# Editing a minibinder against a Spirosoma DUF4919 domain-containing protein

Target sequence: MRFILLTLSLLPIYAFGQSNKQLKQELDSMYVLDQRNREWLAKLGNNQPLTDSLSTVYKTDRSKLAGALWAEQVKIDSSNLSRAEGILKEHGYPGKKLVGTPTNETVFYVIQHSNKIPTYLPLIRKAAEGEELPFSLYAMMLDRSLMYEGKPQLYGTQVSCRQLVSTKQSRCFVWPITDAKRVNERRKQAGFDLSVEENANRLNAAYEPKLTMDSVRKTYVMDKK

Starting binder: MDFEFDLDLLIIAVFGNDEEAFQRLIEEYYEENGEPEDEEEEEEAMRYINKLSDEVFSFIEPF

Here is the predicted structure of the unmutated complex.
């Protein structure tokens, strides 16, 4: 009798561990689907063998390949978002304790590539504060949310491409940063490996530390609200 | 989703920060939609391309 009660108390822990393996496998598959076409799109201009191979696979000429990859990725993103929302309802954020690293990052990327950032940003923040997700990923989502609201970002992760009012030339630049003098301290504390300057160089983006929301609206052609 | 532009050119422009590629996108807009008649129509073309460029960056993570 007493040993049976002890064994029954262990069964939920055992079954929980098995369901986490299946969840981990699903999340890892979702991540591959989230990233593959994006990584290919980033390489098409500089990788002739890849471009030729993918053109054959997609049965398209080279001029149509990027559109085919993008359209496929839009469908994948929609399907991934639906599944991620189901996972969030059932488990909460599937963090480090539940699925391990780097699998704990999948749902973040799915949300980051969606129109649901405002909906899930509080959940992502909570996961990051609880160390269930790298804080740098939350910082990227926060910055994207701030940029979409027309506000300065905190960590310098977001870039925009716009035309200069003065010359009509297009320029990609790091979106304005709150207190840019201290941004690299914030980035280091958040766990970013690159300074804002190094990340701007990686993205071929101009970095103007003195750029403010007021000056950006005067310098560049802005969206209508 | 309604890309009337050469998407390859847009990706090259954004990833390369390539002024000549952006200028060609503006020219393609005018070829498709007609030359602008005033400054307002010119800015409309620029805002359209800027919106597409932001979509490319949000599609591709800064990392």
């Amino acid at each position: 009798m007493r040993f049976i009660l002890l064994t029954l108390s262990l069964l939920p822990i055992y079954a929980f561990g098995q369901s986490n393996k299946q969840l981990k496998q699903e999340l890892d598959s979702m991540y591959v689907l989230d990233q593959r076409n994006r990584e290919w799109l980033a390489k098409l201009g500089n990788n002739q063998p890849l471009t030729d191979s993918l053109s054959t696979v997609y049965k398209t000429d080279r001029s149509k390949l990027a559109g085919a990859l993008w359209a496929e990725q839009v469908k994948i993103d929609s399907s991934n978002l639906s599944r991620a929302e189901g996972i969030l309802k059932e488990h909460g954020y599937p963090g480090k304790k539940l699925v391990g690293t780097p699998t704990n990052e999948t749902v973040f990327y799915v949300i980051q590539h969606s129109n649901k950032i405002p909906t899930y940003l509080p959940l992502i923040r909570k996961a990051a504060e609880g160390e269930e997700l790298p804080f740098s990923l939350y910082a990227m989502m926060l910055d994207r949310s701030l940029m979409y609201e027309g506000k300065p970002q905190l960590y310098g992760t977001q870039v925009s491409c716009r035309q200069l009012v003065s010359t009509k030339q297009s320029r990609c630049f790091v979106w304005p940063i709150t207190d840019a003098k201290r941004v690299n301290e914030r980035r280091k504390q958040a766990g970013f490996d690159l300074s804002v300057e190094e990340n701007a160089n990686r993205l071929n983006a101009a970095y103007e530390p003195k750029l403010t929301m007021d000056s950006v609206r005067k310098t560049y052609v802005m969206d209508k609200k | 989703m309604d890309f009337e532009f050469d998407l390859d050119l847009l990706i090259i422009a954004v990833f390369g920060n390539d002024e000549e590629a952006f200028q060609r996108l503006i020219e393609e807009y005018y070829e498709e939609n007609g030359e602008p008649e005033d400054e307002e129509e010119e800015e409309e073309a620029m805002r359209y391309i800027n919106k597409l460029s932001d979509e490319v960056f949000s599609f591709i993570e800064p990392f």

Every structure and outcome here was a computer prediction, not a laboratory measurement.

## The target's strands and helices

Round 1 put arginine in place of the binder's Glu19, which had packed against and hydrogen-bonded to the target's Gln169. The result was a large predicted loss, with no reliable binding pose. A positive charge may have been unwelcome near the target's Lys168 and Arg171.

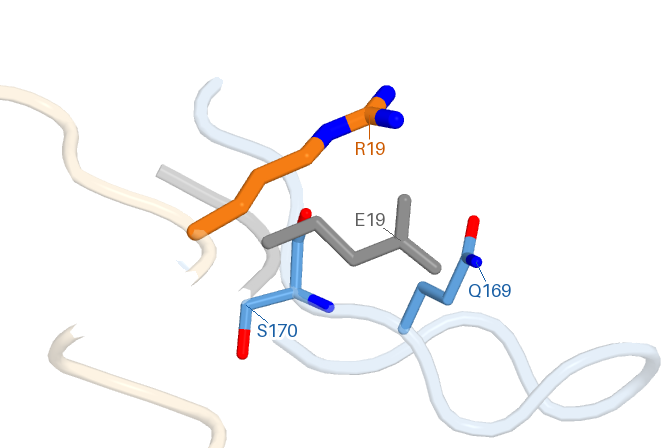
Arginine in place of Glu19 by target Gln169 and Ser170, with the old side chain gray, the new orange and target residues blue. In every panel, a dashed line is a polar contact in that particular model; the text goes by what most predictions agree on, which may be fewer bonds.

Round 2 put arginine in place of both Ile11 and Phe15, and lysine in place of Glu61. Ile11 had grazed the target's Leu41 and Ala66, Phe15's backbone had hydrogen-bonded to Asn204, and Glu61 had lain loosely by Gln112, His113, Met140 and Arg144. The variant scored far below the template and found no dependable pose. Charging hydrophobic positions could have been costly, but no edit was tested alone.

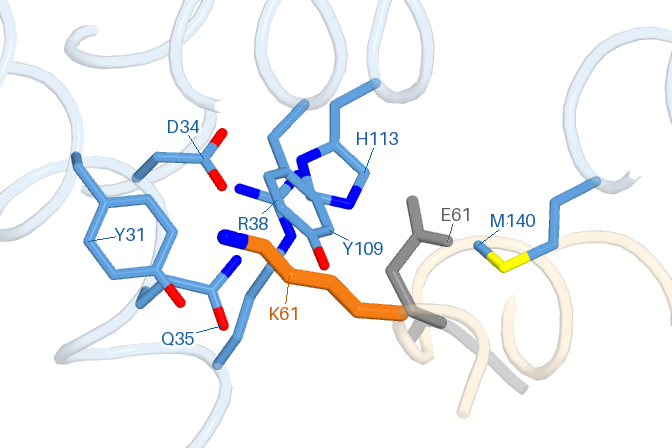
Lysine in place of Glu61, overlaid on the earlier pose, near target Arg38, Tyr109, His113 and Met140.

Round 3 tried tyrosine in place of Ile26, which had only brushed the target's Gln163. It ranked far higher and became the template. Tyr26 packed on Gln163 and hydrogen-bonded to it, probably helped by its longer reach. The binder's Asn50 also bonded to Gln163, and its Glu42 gained a salt bridge to target Lys168.

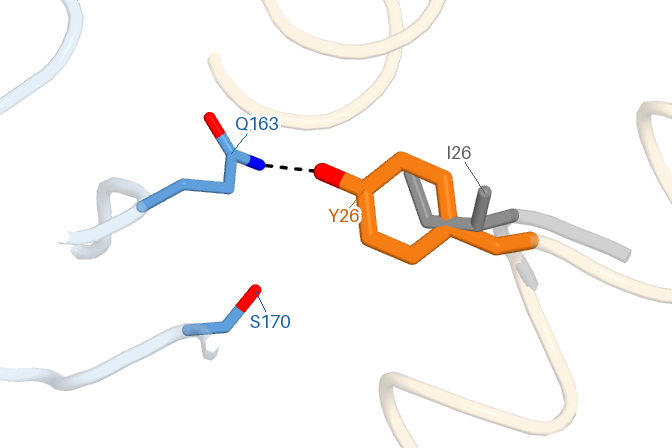
Tyrosine in place of Ile26, with target Gln163 and Ser170.

Round 4 put asparagine in place of Asp18, a loop residue without lasting target contact. The calculation strongly disfavored it. Asn18 made no lasting contact either, while others shifted: binder Phe22 left target Cys161, and binder Glu61 lost a salt bridge to Arg144. Local contacts did not explain the loss; the aspartate may have steadied the start of the binder's second helix.

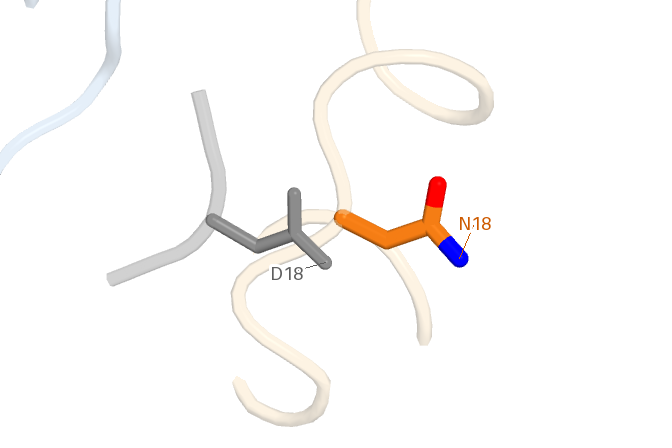
Asparagine in place of Asp18, with no target residue close enough to draw.

## The helical face around target Leu41

Round 5 combined glutamate in place of Asp8, leucine in place of Ile60 and methionine in place of Phe63. On the target, Asp8 had skimmed Leu44 and Ala66, Ile60 had packed on Leu41, Ala42 and Trp70, and Phe63 on Met140, Thr157 and Leu203. This was a predicted gain, and all three edits entered the template. The longer Glu8 packed on Leu44 and Gly45, hydrogen-bonded to Gly45's backbone and formed a salt bridge with Arg62. Leu60 lay against Arg38 and Leu41, and Met63 against Tyr109. This round could not apportion the credit.

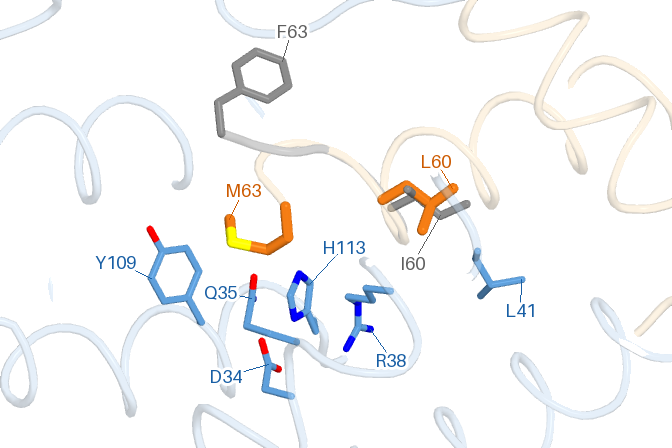
Methionine in place of Phe63 and leucine in place of Ile60, with the old binder overlaid on the new pose, near target Arg38, Leu41 and Tyr109.

Round 6 put alanine in place of Glu8, which had engaged the target's Leu44, Gly45 and Arg62. It was inferior by the score. Ala8 merely grazed target Ala66, suggesting that glutamate's reach and charge had been useful.

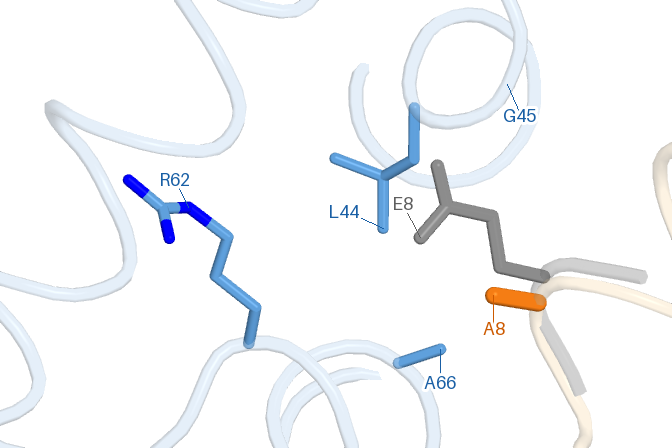
Alanine in place of Glu8, with target Leu44, Gly45, Arg62 and Ala66.

## The strands around target Cys161 and the patch at Trp70

Round 7 tried alanine in place of Met46, which had rested on the target's Gln163, Lys168 and Val221. It scored above the template and replaced it. Ala46 still touched Gln163 and Val221, while binder Asn50 shifted its hydrogen bond to Gln163's backbone. A smaller side chain perhaps let the helix settle better. Tyr26 lost its Gln163 contacts, so those were apparently dispensable here.

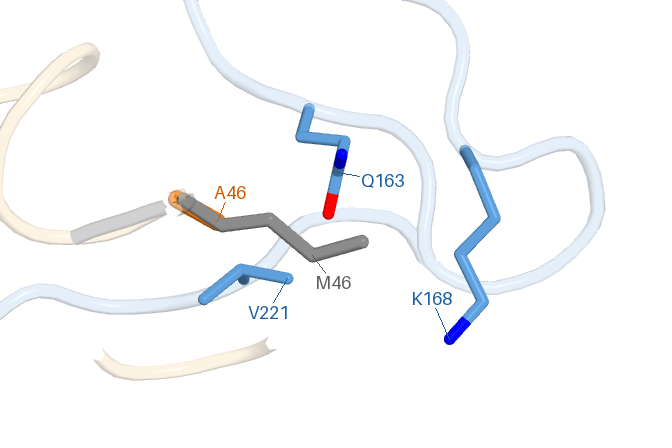
Alanine in place of Met46, with target Gln163, Lys168 and Val221.

Round 8 put methionine in place of Phe22, whose ring had covered the target's Cys161, Ser170 and Cys172. The variant ranked lower. Met22 kept only Ser170, and the binder's Asn17 and Glu19 lost hydrogen bonds to Cys172 and Gln169. A flexible chain seemed a poor substitute for a broad ring.

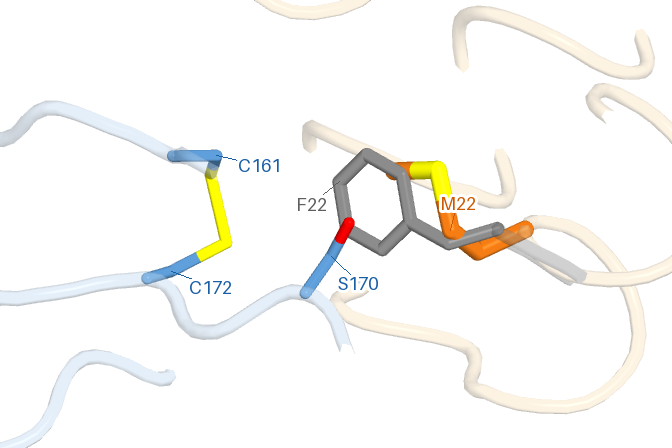
Methionine in place of Phe22, with target Cys161, Ser170 and Cys172.

Round 9 brought glutamate in place of Gln23, arginine in place of Ser53 and lysine in place of Leu60. Gln23 had lacked steady contact, Ser53 had brushed target Cys161, and Leu60 had packed on target Arg38 and Leu41. A large predicted loss followed, without a credible pose. Arg53 might have crowded the strand, or Lys60 been repelled by Arg38; the effects could not be separated.

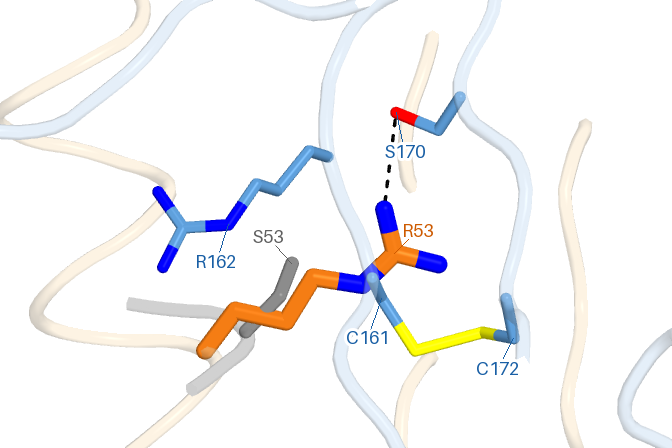
Arginine in place of Ser53, with target Cys161, Arg162, Ser170 and Cys172.

Round 10 put glutamine in place of Val56, which had sat against the target's Trp70. It was far inferior by the score, and no reliable pose emerged. A longer, polar side chain likely fitted badly against the largely nonpolar indole ring.

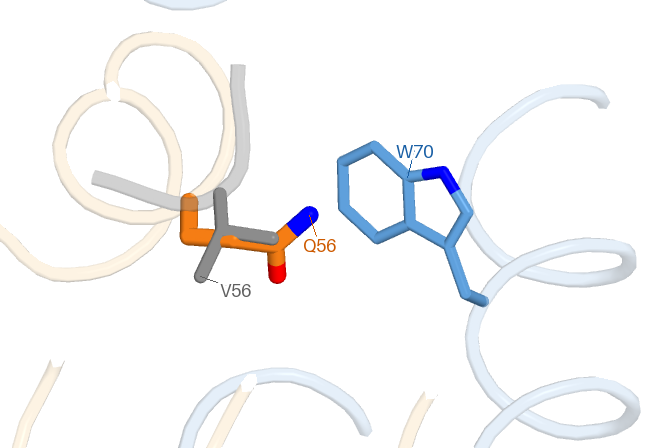
Glutamine in place of Val56, with target Trp70.

Round 11 tried leucine in place of Phe22, the ring over the target's Cys161, Ser170 and Cys172. It scored far below the template. Leu22 touched Gln169 and Ser170 but neither cysteine, and binder Asn17 lost its hold on Cys172. As with methionine, hydrophobicity without the ring's shape appeared insufficient.

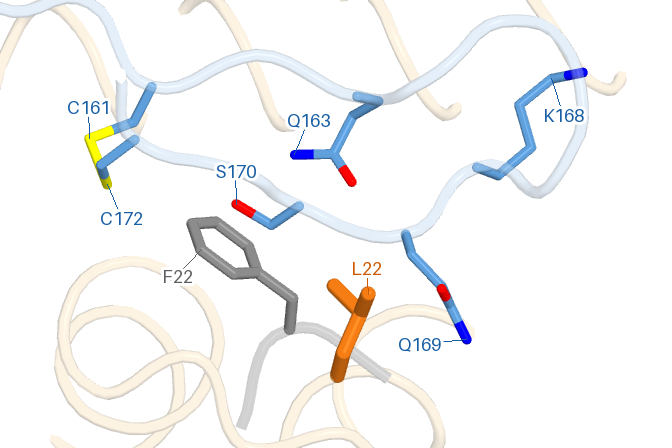
Leucine in place of Phe22, with target residues including Cys161, Gln169, Ser170 and Cys172.

## The binder's third helix and the strand edges

Round 12 combined phenylalanine in place of Ala46, aspartate in place of Asn50 and arginine in place of Phe57. On the target, Ala46 had touched Gln163 and Val221, Asn50 had packed on Arg162 and bonded to the backbones of Gln163 and Val221, and Phe57 had covered Gln158, Val159 and Leu203. The calculation disfavored the set. Phe46 met Gln163 and Lys168, Asp50 kept Arg162 and bonded to Gln163 but lost the backbone bonds, and Arg57 retained only Val159. Added bulk, lost bonds or reduced packing could each have contributed.

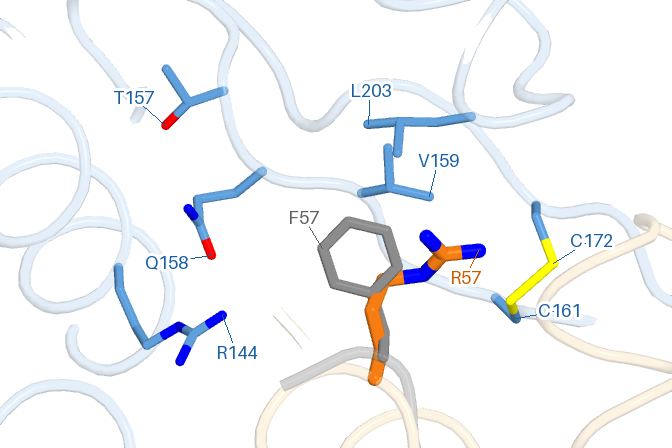
Arginine in place of Phe57, with target residues including Gln158, Val159 and Leu203.

Round 13 put glutamine in place of Glu19, the partner of target Gln169. It ranked about level, and the template stayed. Gln19 hydrogen-bonded to the backbone of target Ser170 instead. The negative charge thus seemed optional, although arginine had been poorly tolerated.

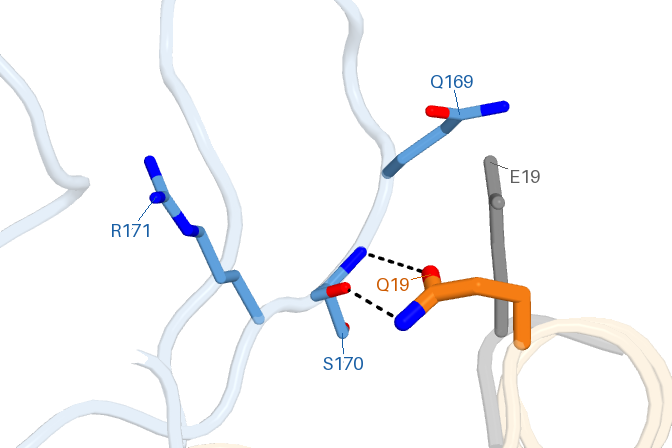
Glutamine in place of Glu19, with target Gln169, Ser170 and Arg171.

Round 14 used isoleucine in place of both Leu7 and Phe57, and aspartate in place of Glu41. Leu7 had packed on the target's Ala66 and Trp70, Phe57 on Gln158, Val159 and Leu203, and Glu41 had made no steady contact. The variant scored about even and was not kept. Ile7 preserved its contacts, Asp41 made none, and Ile57 packed on Val159 and Ser160. Keeping each residue's chemical character probably made the set tolerable.

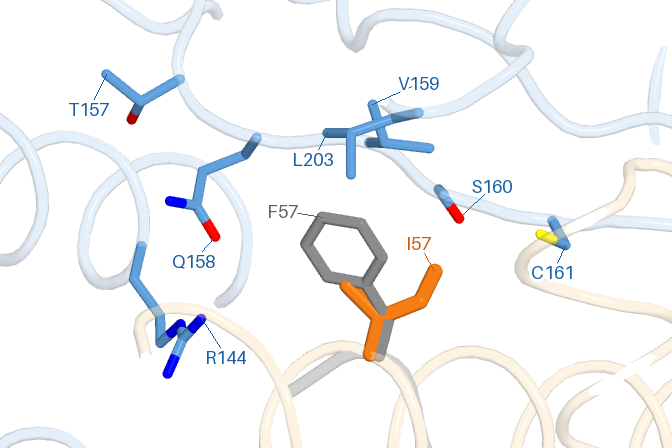
Isoleucine in place of Phe57, with target residues including Val159, Ser160 and Leu203.

Round 15 put tyrosine in place of both Ala46 and Asn50, and aspartate in place of Ser58. The first pair had engaged the target's Arg162, Gln163 and Val221, while Ser58 had hydrogen-bonded to Arg144 and Tyr148. The design ranked far lower. Yet Tyr46 kept alanine's partners, Tyr50 bonded to Arg162 and Asp223, and Asp58 formed a salt bridge with Arg144. These contacts did not explain the loss, though Asn50's backbone bonds to Gln163 and Val221 were gone.

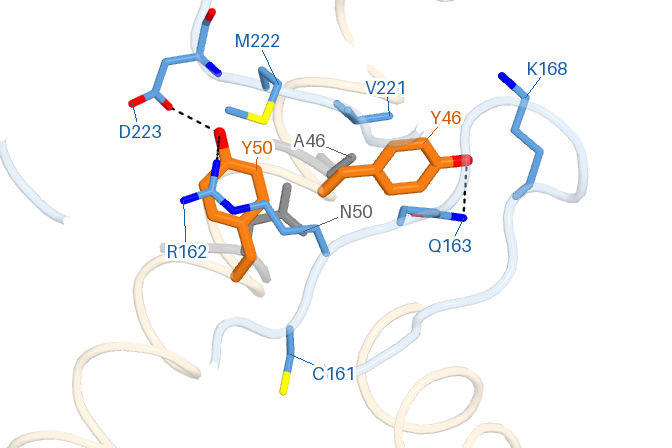
Tyrosines in place of Asn50 and Ala46, near target Arg162, Gln163, Val221 and Asp223.

## The binder's first helix and adjoining loop

Round 16 tried phenylalanine in place of Asn17, which had hydrogen-bonded to the backbones of target Cys172 and Asn204. This was a predicted loss. Phe17 packed on both and on Arg171, but its ring could not supply those bonds, which probably mattered more.

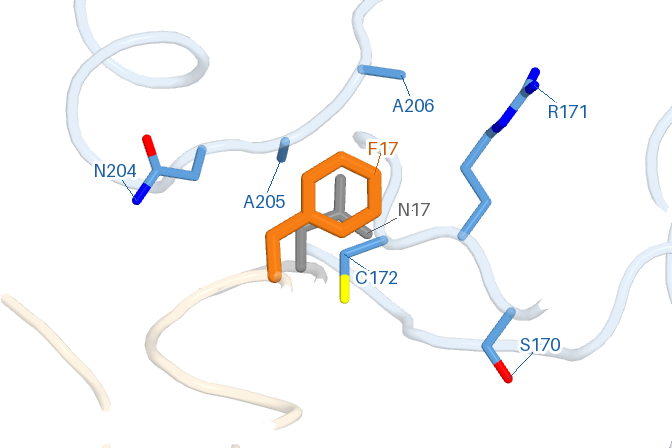
Phenylalanine in place of Asn17, near target Arg171, Cys172 and Asn204.

Round 17 combined aspartate in place of Ala13, lysine in place of Val14 and phenylalanine in place of Tyr26. Ala13 had grazed the target's Cys172, Val14 had packed on Cys161, and Tyr26 had lightly touched Gln163 and Ser170. The calculation strongly disfavored the variant and gave no trustworthy pose. Burying charges by the cysteines was a plausible cause, though not an isolated one.

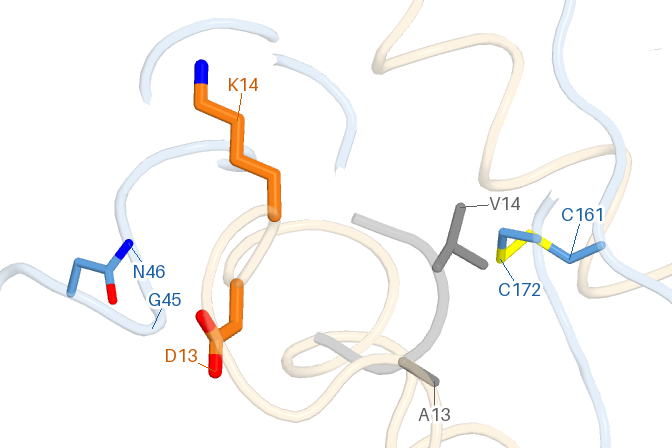
Lysine in place of Val14 and aspartate in place of Ala13, overlaid on the earlier pose, with target Gly45, Asn46, Cys161 and Cys172.

## The interface as a whole

The best design came from round 7 and carried Glu8, Tyr26, Ala46, Leu60 and Met63. It ranked far higher than the start, with a confidently predicted interface.

Final binder: MDFEFDLELLIIAVFGNDEEAFQRLYEEYYEENGEPEDEEEEEEAARYINKLSDEVFSFLEPM

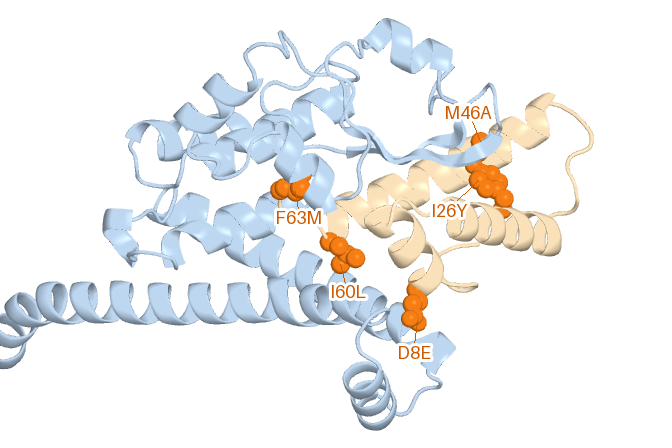
The final complex, with the target pale blue, the binder pale orange and side chains changed from the start as orange spheres.

The predictions favored nonpolar cover on two target surfaces. The binder's Phe3, Leu7, Val56 and Phe59 met Trp70, with Ile11 and Leu60 on nearby Leu41. Its Val14 and Phe22 covered Cys161, and Phe57 lay on Val159. Position 22 preferred its aromatic ring, whereas 7 and 57 together accepted isoleucine.

Around these surfaces, the predictions favored well-placed polar groups: binder Asn17 and Asn50 bonding to target backbone, Asp54 pairing with Arg162, and glutamate or glutamine at 19. Tyrosine outranked isoleucine at 26, glutamate outranked alanine at 8, and small alanine outranked methionine at 46.

The edits to avoid, by the calculation, were arginine at 19, glutamine at 56, phenylalanine at 17, methionine or leucine at 22, and asparagine at 18, despite its lack of target contact. Charges in the nonpolar patches and large rings at 46 or 50 also looked unfavorable, though they were tried only in combinations.